# Changing a nanobody's side chains against NatE

The surface this nanobody covers on Caenorhabditis NatE, an N-terminal methionine N(alpha)-acetyltransferase, comprises a helix, several strands and neighbouring loops that mix charged and hydrophobic side chains.

Target: MFADLTQIDDFNIGKVKTLNQGIFPVSYSPTFYQECMDNDLCQTIIQHGEAVAIVCLKPEIVGCAKVMYVRSLGVSPLLRESGIGSRLLHFVEMKTREYKLDKIMLHVQVSNQIAIDFYQRRGFVLVETVKNYYRRCLPADAHLMIRRLQ

Starting nanobody: QVQLQESGGGLVQAGGSLRLSCAASGRTFGLDAMGWFRQAPGKEREFVAAIGLFGGITKYVDSVKGRFTISRDNSKNTVYLEMNSLKPEDTAVYYCGAMLHGYYDETSEEGYDYWGQGTQVTVSS

Predicted complex (target, then binder):
């Protein structure tokens, strides 16, 4: 039984930062976290007093395309294969439709085969590899992945 | 590859106002925070103002608080700097910067991936 998605606030932001430091190759800025607070496009799951998931979205126009960009999406390694990742993607799909956007876009580090496989099984297609996307970690390159909504 | 183009600089008397613009073009998806830095002759480039992705979080160097306002229009990929009550000390080349990620402190030039060519602001006494 998993807790529901909830907004990020003063009470849980410290737990969210701890989660992110453990699962992402870089640290997000203080401004990123401030922007996530009280934001319906940014959610976490708190389980047994710990943050176990994060999703943060941005609607964006790229040329003529209207996309939902995934700024952050992650699940605690201890809870992989538990359905939380699919729950997060369902949230992304719902918000993408709510904002009347056509596609979901994200970057994933080229070495992160677990995440790449997860997204590919859920209809994402690799469209580009961006060199030197991450400046302070190796490998520095990221795949740009896109999924169209049905 | 993103190109940034500043505009709106010029010569103005002390106490006057200017509005700088910086338009981003090219591969602009995934751009995050944007900011303004300035460099006076013989000095290092210094932070002026930054604005987060959603426009609600802004930061300013103390010397410009209350006088300068940063804003952004994401539909145009443009950031603005409204400069009021200008002083001769504000004379500098103003550079627009953009971050590709939300990973670095937007008050440090180290965090910016793209820069414009700069626009001159000269404030006469």
């Amino acid at each position: 039984m998993f807790a529901d998605l909830t907004q990020i606030d003063d009470f849980n932001i410290g737990k969210v930062k701890t989660l992110n430091q453990g699962i992402f190759p870089v640290s997000y800025s203080p401004t990123f976290y401030q922007e996530c607070m009280d934001n319906d496009l940014c959610q976490t799951i708190i389980q047994h007093g710990e943050a176990v998931a994060i999703v943060c979205l941005k609607p964006e126009i790229v040329g003529c395309a209207k996309v939902m960009y995934v700024r952050s999406l992650g699940v605690s390694p201890l809870l992989r294969e538990s359905g939380i990742g699919s729950r997060l993607l369902h949230f992304v799909e719902m918000k993408t439709r709510e904002y009347k956007l056509d596609k979901i876009m994200l970057h994933v580090q080229v070495s992160n085969q677990i995440a790449i496989d997860f997204y590919q099984r859920r209809g994402f297609v690799l469209v580009e590899t961006v060199k030197n996307y991450y400046r302070r970690c190796l490998p520095a390159d990221a795949h740009l992945m896109i999924r169209r909504l049905q | 590859q993103v190109q940034l183009q500043e505009s709106g600089g010029g010569l103005v008397q002390a106490g006057g106002s200017l509005r700088l613009s910086c338009a981003a073009s090219g591969r602009t998806f995934g751009l995050d925070a944007m900011g303004w830095f300035r460099q006076a002759p013989g000095k290092e480039r210094e932070f002026v103002a930054a604005i987060g992705l959603f426009g609600g979080i802004t930061k300013y160097v103390d010397s410009v608080k209350g006088r300068f306002t940063i804003s952004r229009d994401n539909s145009k990929n443009t950031v603005y700097l409204e400069m009021n009550s200008l002083k001769p000390e504000d004379t500098a080349v103003y550079y627009c910067g953009a971050m590709l990620h939300g990973y670095y402190d937007e008050t440090s030039e180290e965090g910016y991936d793209y820069w414009g060519q700069g626009t001159q602001v000269t404030v006469s006494s």

All structures and binding outcomes here are computed predictions, not measurements. Numbering runs sequentially along each chain, without an antibody scheme. Each variant is built on and compared with the parent, the best design so far.

## L to N at position 100, Y to F at position 104

Following these CDR3 changes, the nanobody is predicted to bind more tightly, and the variant becomes the parent. N100 rests against the target's Y133, as leucine did. F104 keeps the tyrosine's contact with target R136 but leaves R135. These contacts neither explain the gain nor show which change supplies it.

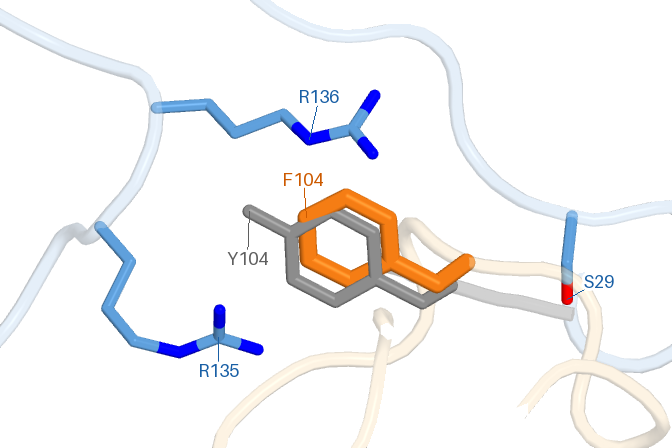
Y to F at position 104 near target S29, R135 and R136, with the old side chain gray, the new orange and the target blue. Here and below, any dashes link polar atoms that lie close in one sampled model; the text counts only contacts that most of the models share.

## I to S at position 57, Y to N at position 103

Evaluated together, these changes badly hurt predicted binding, and no reliable complex emerges. In the parent, CDR2's I57 lies against target T31 and Q34, and CDR3's Y103 against V26 and Y28. Small polar replacements probably cover these patches poorly.

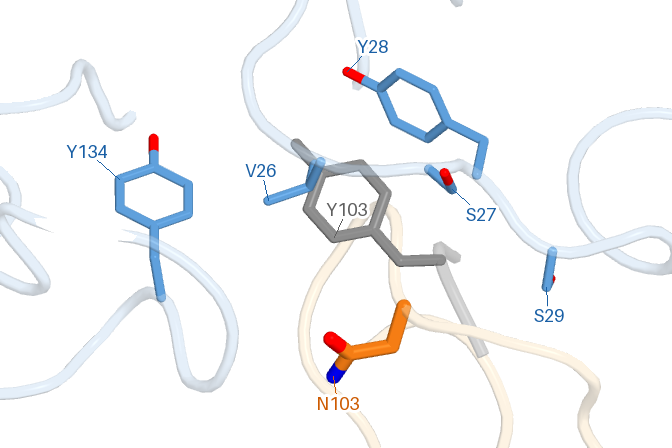
Y to N at position 103 near target V26, Y28 and Y134.

## T to F at position 28, G to P at position 111

Placed in the parent, this pair shifts predicted binding sharply for the worse and leaves the docking uncertain. CDR1's T28 only grazed target E60 and V62, while CDR3's G111 made a backbone hydrogen bond to R135. Proline may distort that backbone, or phenylalanine may not fit.

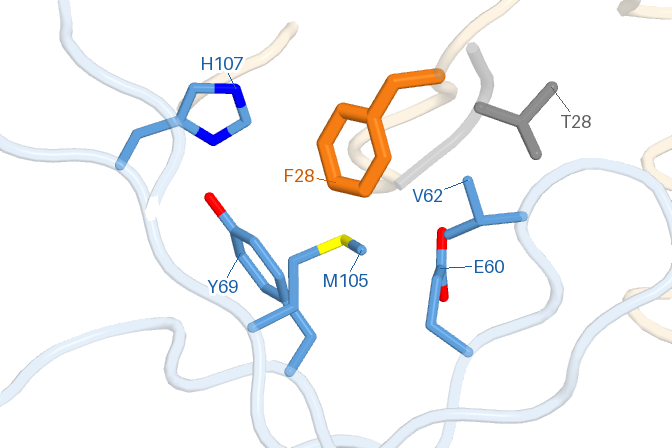
T to F at position 28 near target E60, V62 and Y69.

## F to H at position 29, Y to V at position 103

Where these changes are made, predicted affinity falls steeply. In CDR1, H29 retains the phenylalanine's contacts with target V62 and M105 but loses V67. V103 merely brushes the loop that tyrosine lay against, and its neighbours H101 and G102 lose hydrogen bonds to target Y133 and S29, suggesting that CDR3 is loosened.

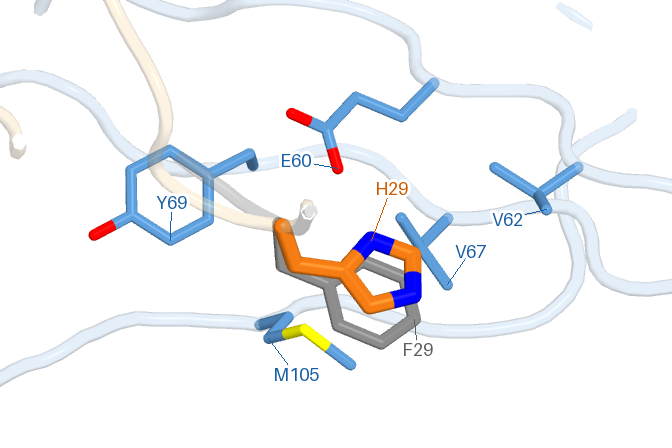
F to H at position 29 near target V62, V67 and M105.

## L to D at position 53, H to I at position 101

This pair brings no real change in predicted binding, so the parent stays. In CDR2, D53 turns leucine's contacts with target K58 and R71 into salt bridges but sits near the like-charged E60. I101 trades histidine's hydrogen bond to target Y133 for contacts with Y28, F32, Y69 and R71. Gains and losses may cancel.

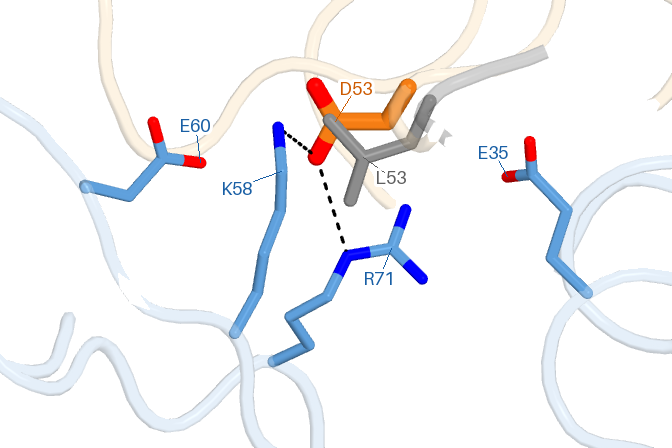
L to D at position 53 near target K58, E60 and R71.

## Y to K at position 103

Following this single change, the nanobody is expected to bind far less tightly, with no dependable placement. Here the loss belongs to position 103 alone. A flexible, charged lysine is probably a poor substitute for a broad ring against target V26 and Y28.

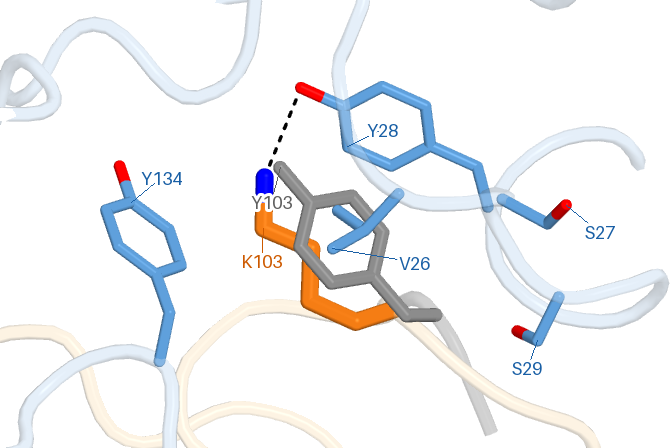
Y to K at position 103 near target V26, Y28 and Y134.

## G to S at position 52, G to L at position 55

These CDR2 changes help predicted binding, and both are carried forward. The glycines hardly reached the target's helix. Now S52 hydrogen-bonds to its E35, while L55 leans on that glutamate and bonds to it through the backbone. Binder F54 also gains target N39 and L41, although L53 loses its bond to E35. A fuller fit around the helix plausibly explains the gain.

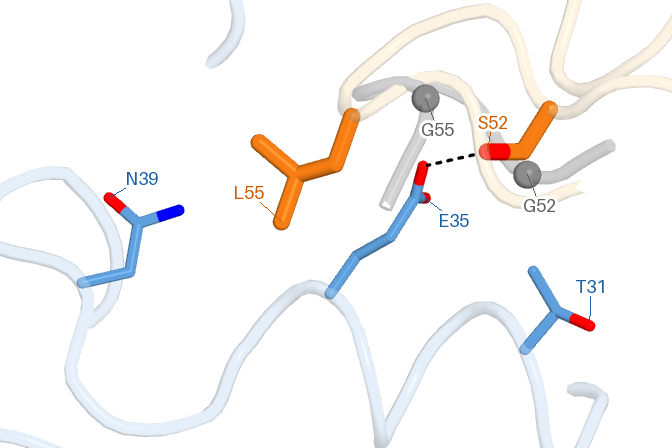
G to S at position 52 and G to L at position 55 near target T31, E35 and N39.

## F to H at position 29, L to D at position 53

In the new parent, these changes leave predicted binding about where it was, and neither is kept. H29 holds target E60, V62 and M105 but gives up A65 and V67. D53 replaces a backbone hydrogen bond to K58 with a salt bridge, again near E60. Histidine's tolerance here suggests that valine at 103 drove the earlier loss.

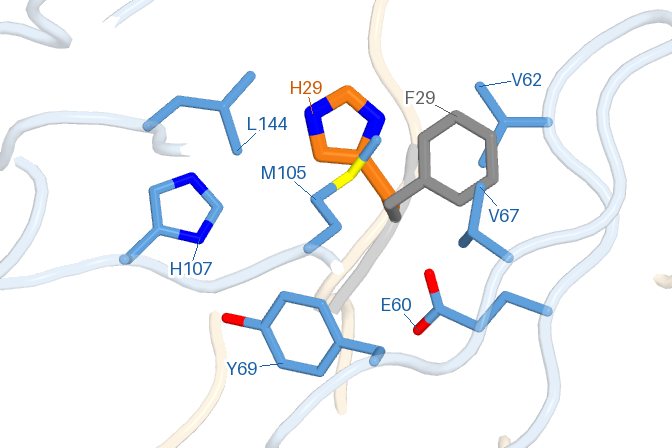
F to H at position 29 near target E60, V62, V67 and M105.

## L to K at position 53, Y to A at position 103

With these changes, predicted affinity plunges and the binding mode is unresolved. In this parent, Y103 lies along target Y134, R135 and R136 and hydrogen-bonds to that loop's backbone, which alanine's methyl group cannot do. K53 may also be repelled by target K58, to which L53's backbone was bonded.

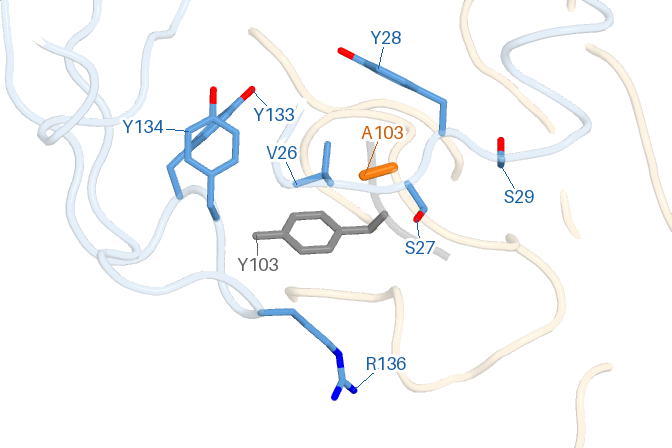
Y to A at position 103 near target Y133, Y134 and R136.

## L to K at position 55, G to L at position 111

The prediction for this pair: a much worse binder. K55 keeps leucine's contacts with target E35 and adds N39 and a hydrogen bond to M37's backbone. L111 meets target R136, where glycine skimmed R135. Elsewhere, binder L31 loses its bond to K58, and F54 its contact with L41. The contacts do not readily explain so large a drop.

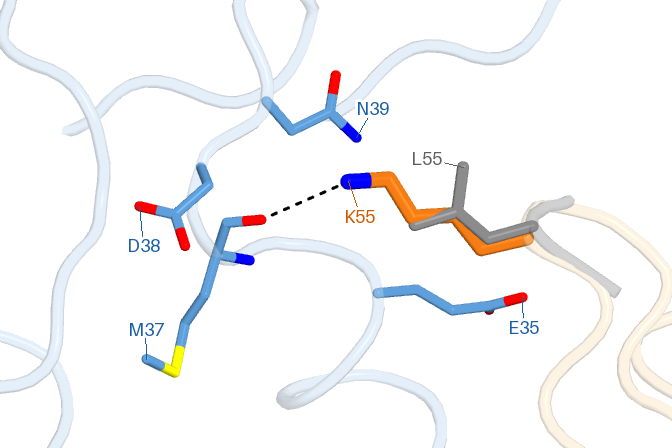
L to K at position 55 near target E35, M37 and N39.

## S to E at position 52, L to P at position 53

Following these changes, predicted binding is far weaker, and the nanobody cannot be placed reliably. Glutamate replaces serine's hydrogen bond donor with a negative charge beside target E35, probably causing repulsion. Proline may also bend the backbone that bonded to target K58.

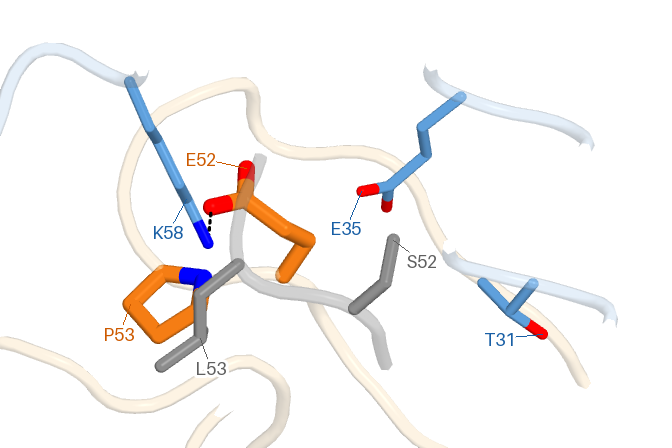
S to E at position 52 and L to P at position 53 near target T31, E35 and K58.

## F to L at position 29, L to K at position 31

These CDR1 changes neither help nor hurt predicted binding appreciably, and the parent stands. L29 stays against target E60, V62 and M105, exchanging A65 and V67 for Y69 and L144. K31 preserves the bond to target K58, which uses the binder's backbone and so may depend little on the side chain.

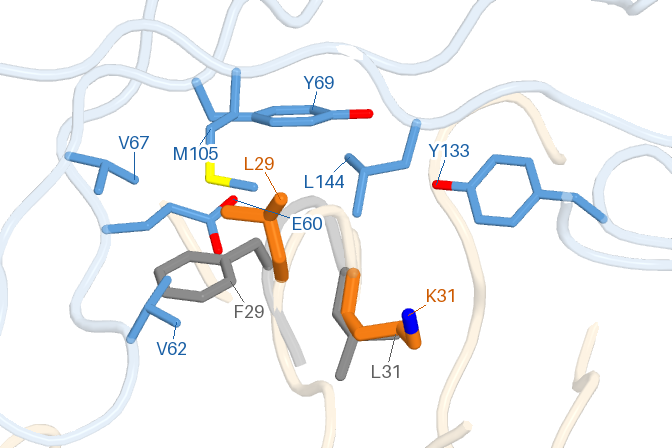
F to L at position 29 and L to K at position 31 near target V62, M105 and L144.

## R to L at position 27, L to I at position 55

Placed in the parent, this pair leaves predicted binding much as it was and is not kept. CDR1's L27 gives up arginine's salt bridge to target E128 but still touches L144, while I55 reproduces leucine's contacts with E35. That salt bridge appears dispensable.

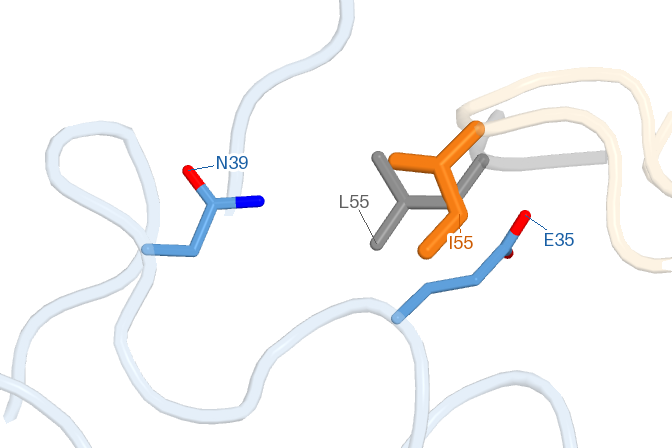
L to I at position 55 near target E35 and N39.

## N to D at position 100, G to P at position 102

Where these changes are made, predicted affinity is roughly preserved, and the parent remains. D100 largely withdraws from target Y133. P102 fits against target Y28 and F32 and forms backbone hydrogen bonds with S29, where glycine made only glancing contact. The two effects may offset each other.

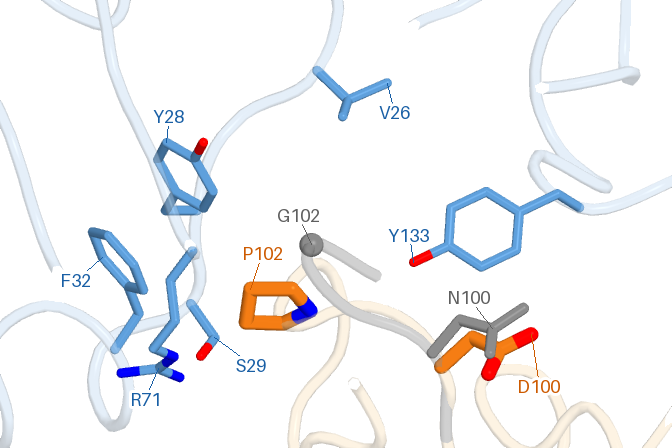
G to P at position 102 and N to D at position 100 near target Y28, S29, F32 and Y133.

## G to N at position 102

For this change alone: essentially the same predicted binding, and no new parent. N102 also bonds to target S29 through its backbone and touches F32, but binder H101 shifts from Y28 and R71 to Y133. The loop seems to exchange contacts without a net gain.

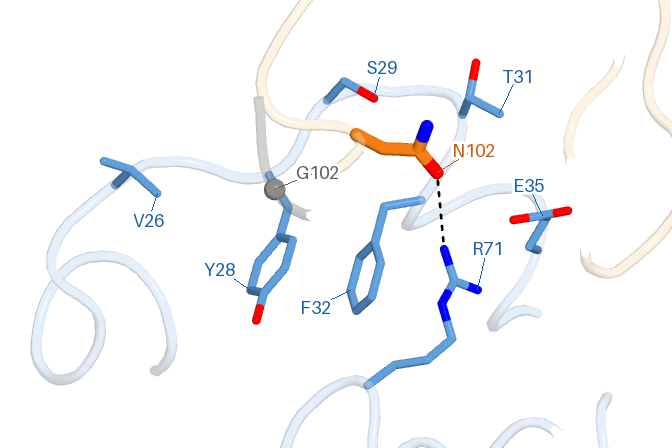
G to N at position 102 near target S29, F32 and R71.

## H to G at position 101

Following this change, the nanobody is predicted to bind more tightly, and the variant becomes the parent. Histidine lay against target Y28, F32 and R71 and hydrogen-bonded to R71's backbone, whereas glycine only skims Y133. Lost contacts cannot explain the gain. Glycine's flexibility may let CDR3 settle more comfortably.

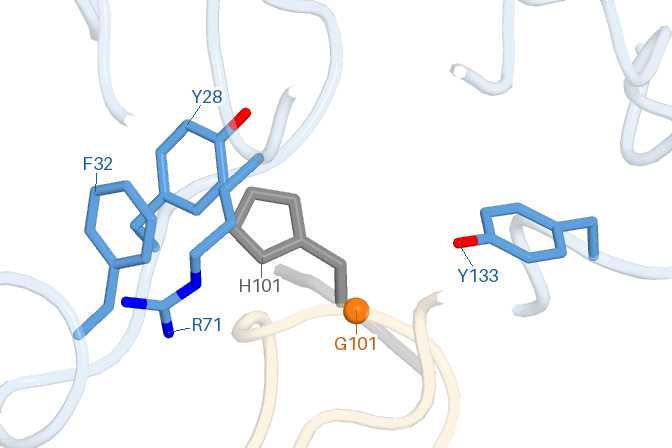
H to G at position 101 near target Y28, F32, R71 and Y133.

## G to D at position 30, Y to D at position 112

Evaluated together, these changes severely hurt predicted binding and yield no trustworthy complex. CDR1's G30 made a backbone hydrogen bond to target E60, which aspartate could repel or crowd. CDR3's Y112 scarcely met target R135, but its ring may support the loop.

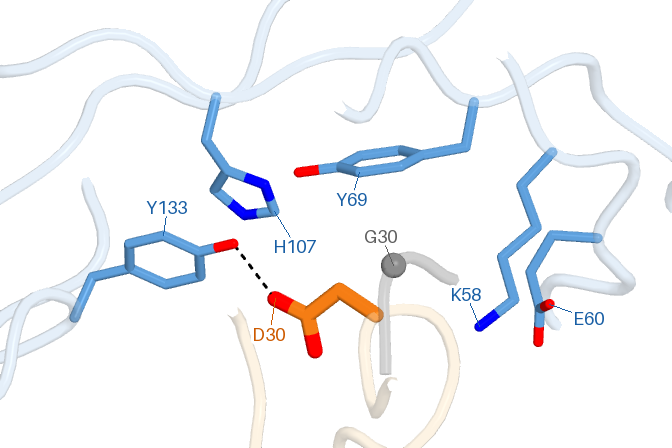
G to D at position 30 near target K58, E60 and Y69.

## What the predictions favor on NatE

The best design carries S52, L55, N100, G101 and F104. It is predicted to bind far better than the start, with a confidently modelled interface.

Final nanobody: QVQLQESGGGLVQAGGSLRLSCAASGRTFGLDAMGWFRQAPGKEREFVAAISLFLGITKYVDSVKGRFTISRDNSKNTVYLEMNSLKPEDTAVYYCGAMNGGYFDETSEEGYDYWGQGTQVTVSS

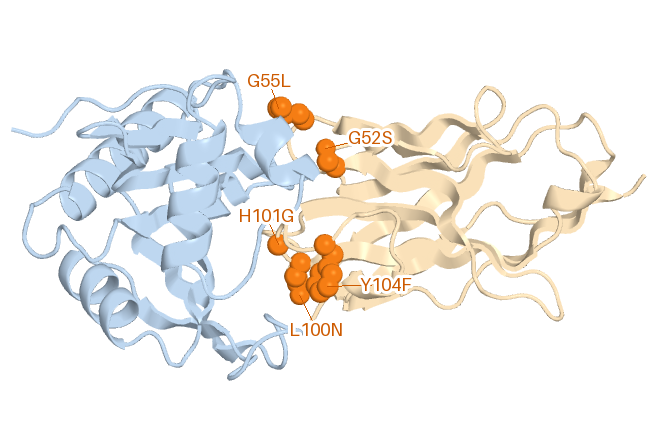
The final complex, with the target pale blue, the binder pale orange and the changed side chains as orange spheres.

In CDR3, the predictions favor tyrosine at 103, against target V26, Y28 and Y134, and glycine at 101. Position 102 tolerates glycine, proline or asparagine, each able to bond to target S29 through its backbone. N100 and F104 meet target Y133 and R136, while binder E110 and D113 form salt bridges with R136 and R135.

In CDR2, they favor a small hydrogen bond donor at 52 and an aliphatic side chain at 55 around target E35, flanked by binder F54 and I57. In CDR1, position 29 covers target V62 and M105 and accepts phenylalanine, leucine or histidine, while the backbone at 30 and 31 holds target E60 and K58.

Above all, the predictions argue against small or charged replacements for binder Y103. They also caution against acids at 30 or 52, facing target glutamates, and against replacing G111, although those changes appear only in pairs. Added salt bridges or contacts do not by themselves ensure better predicted binding.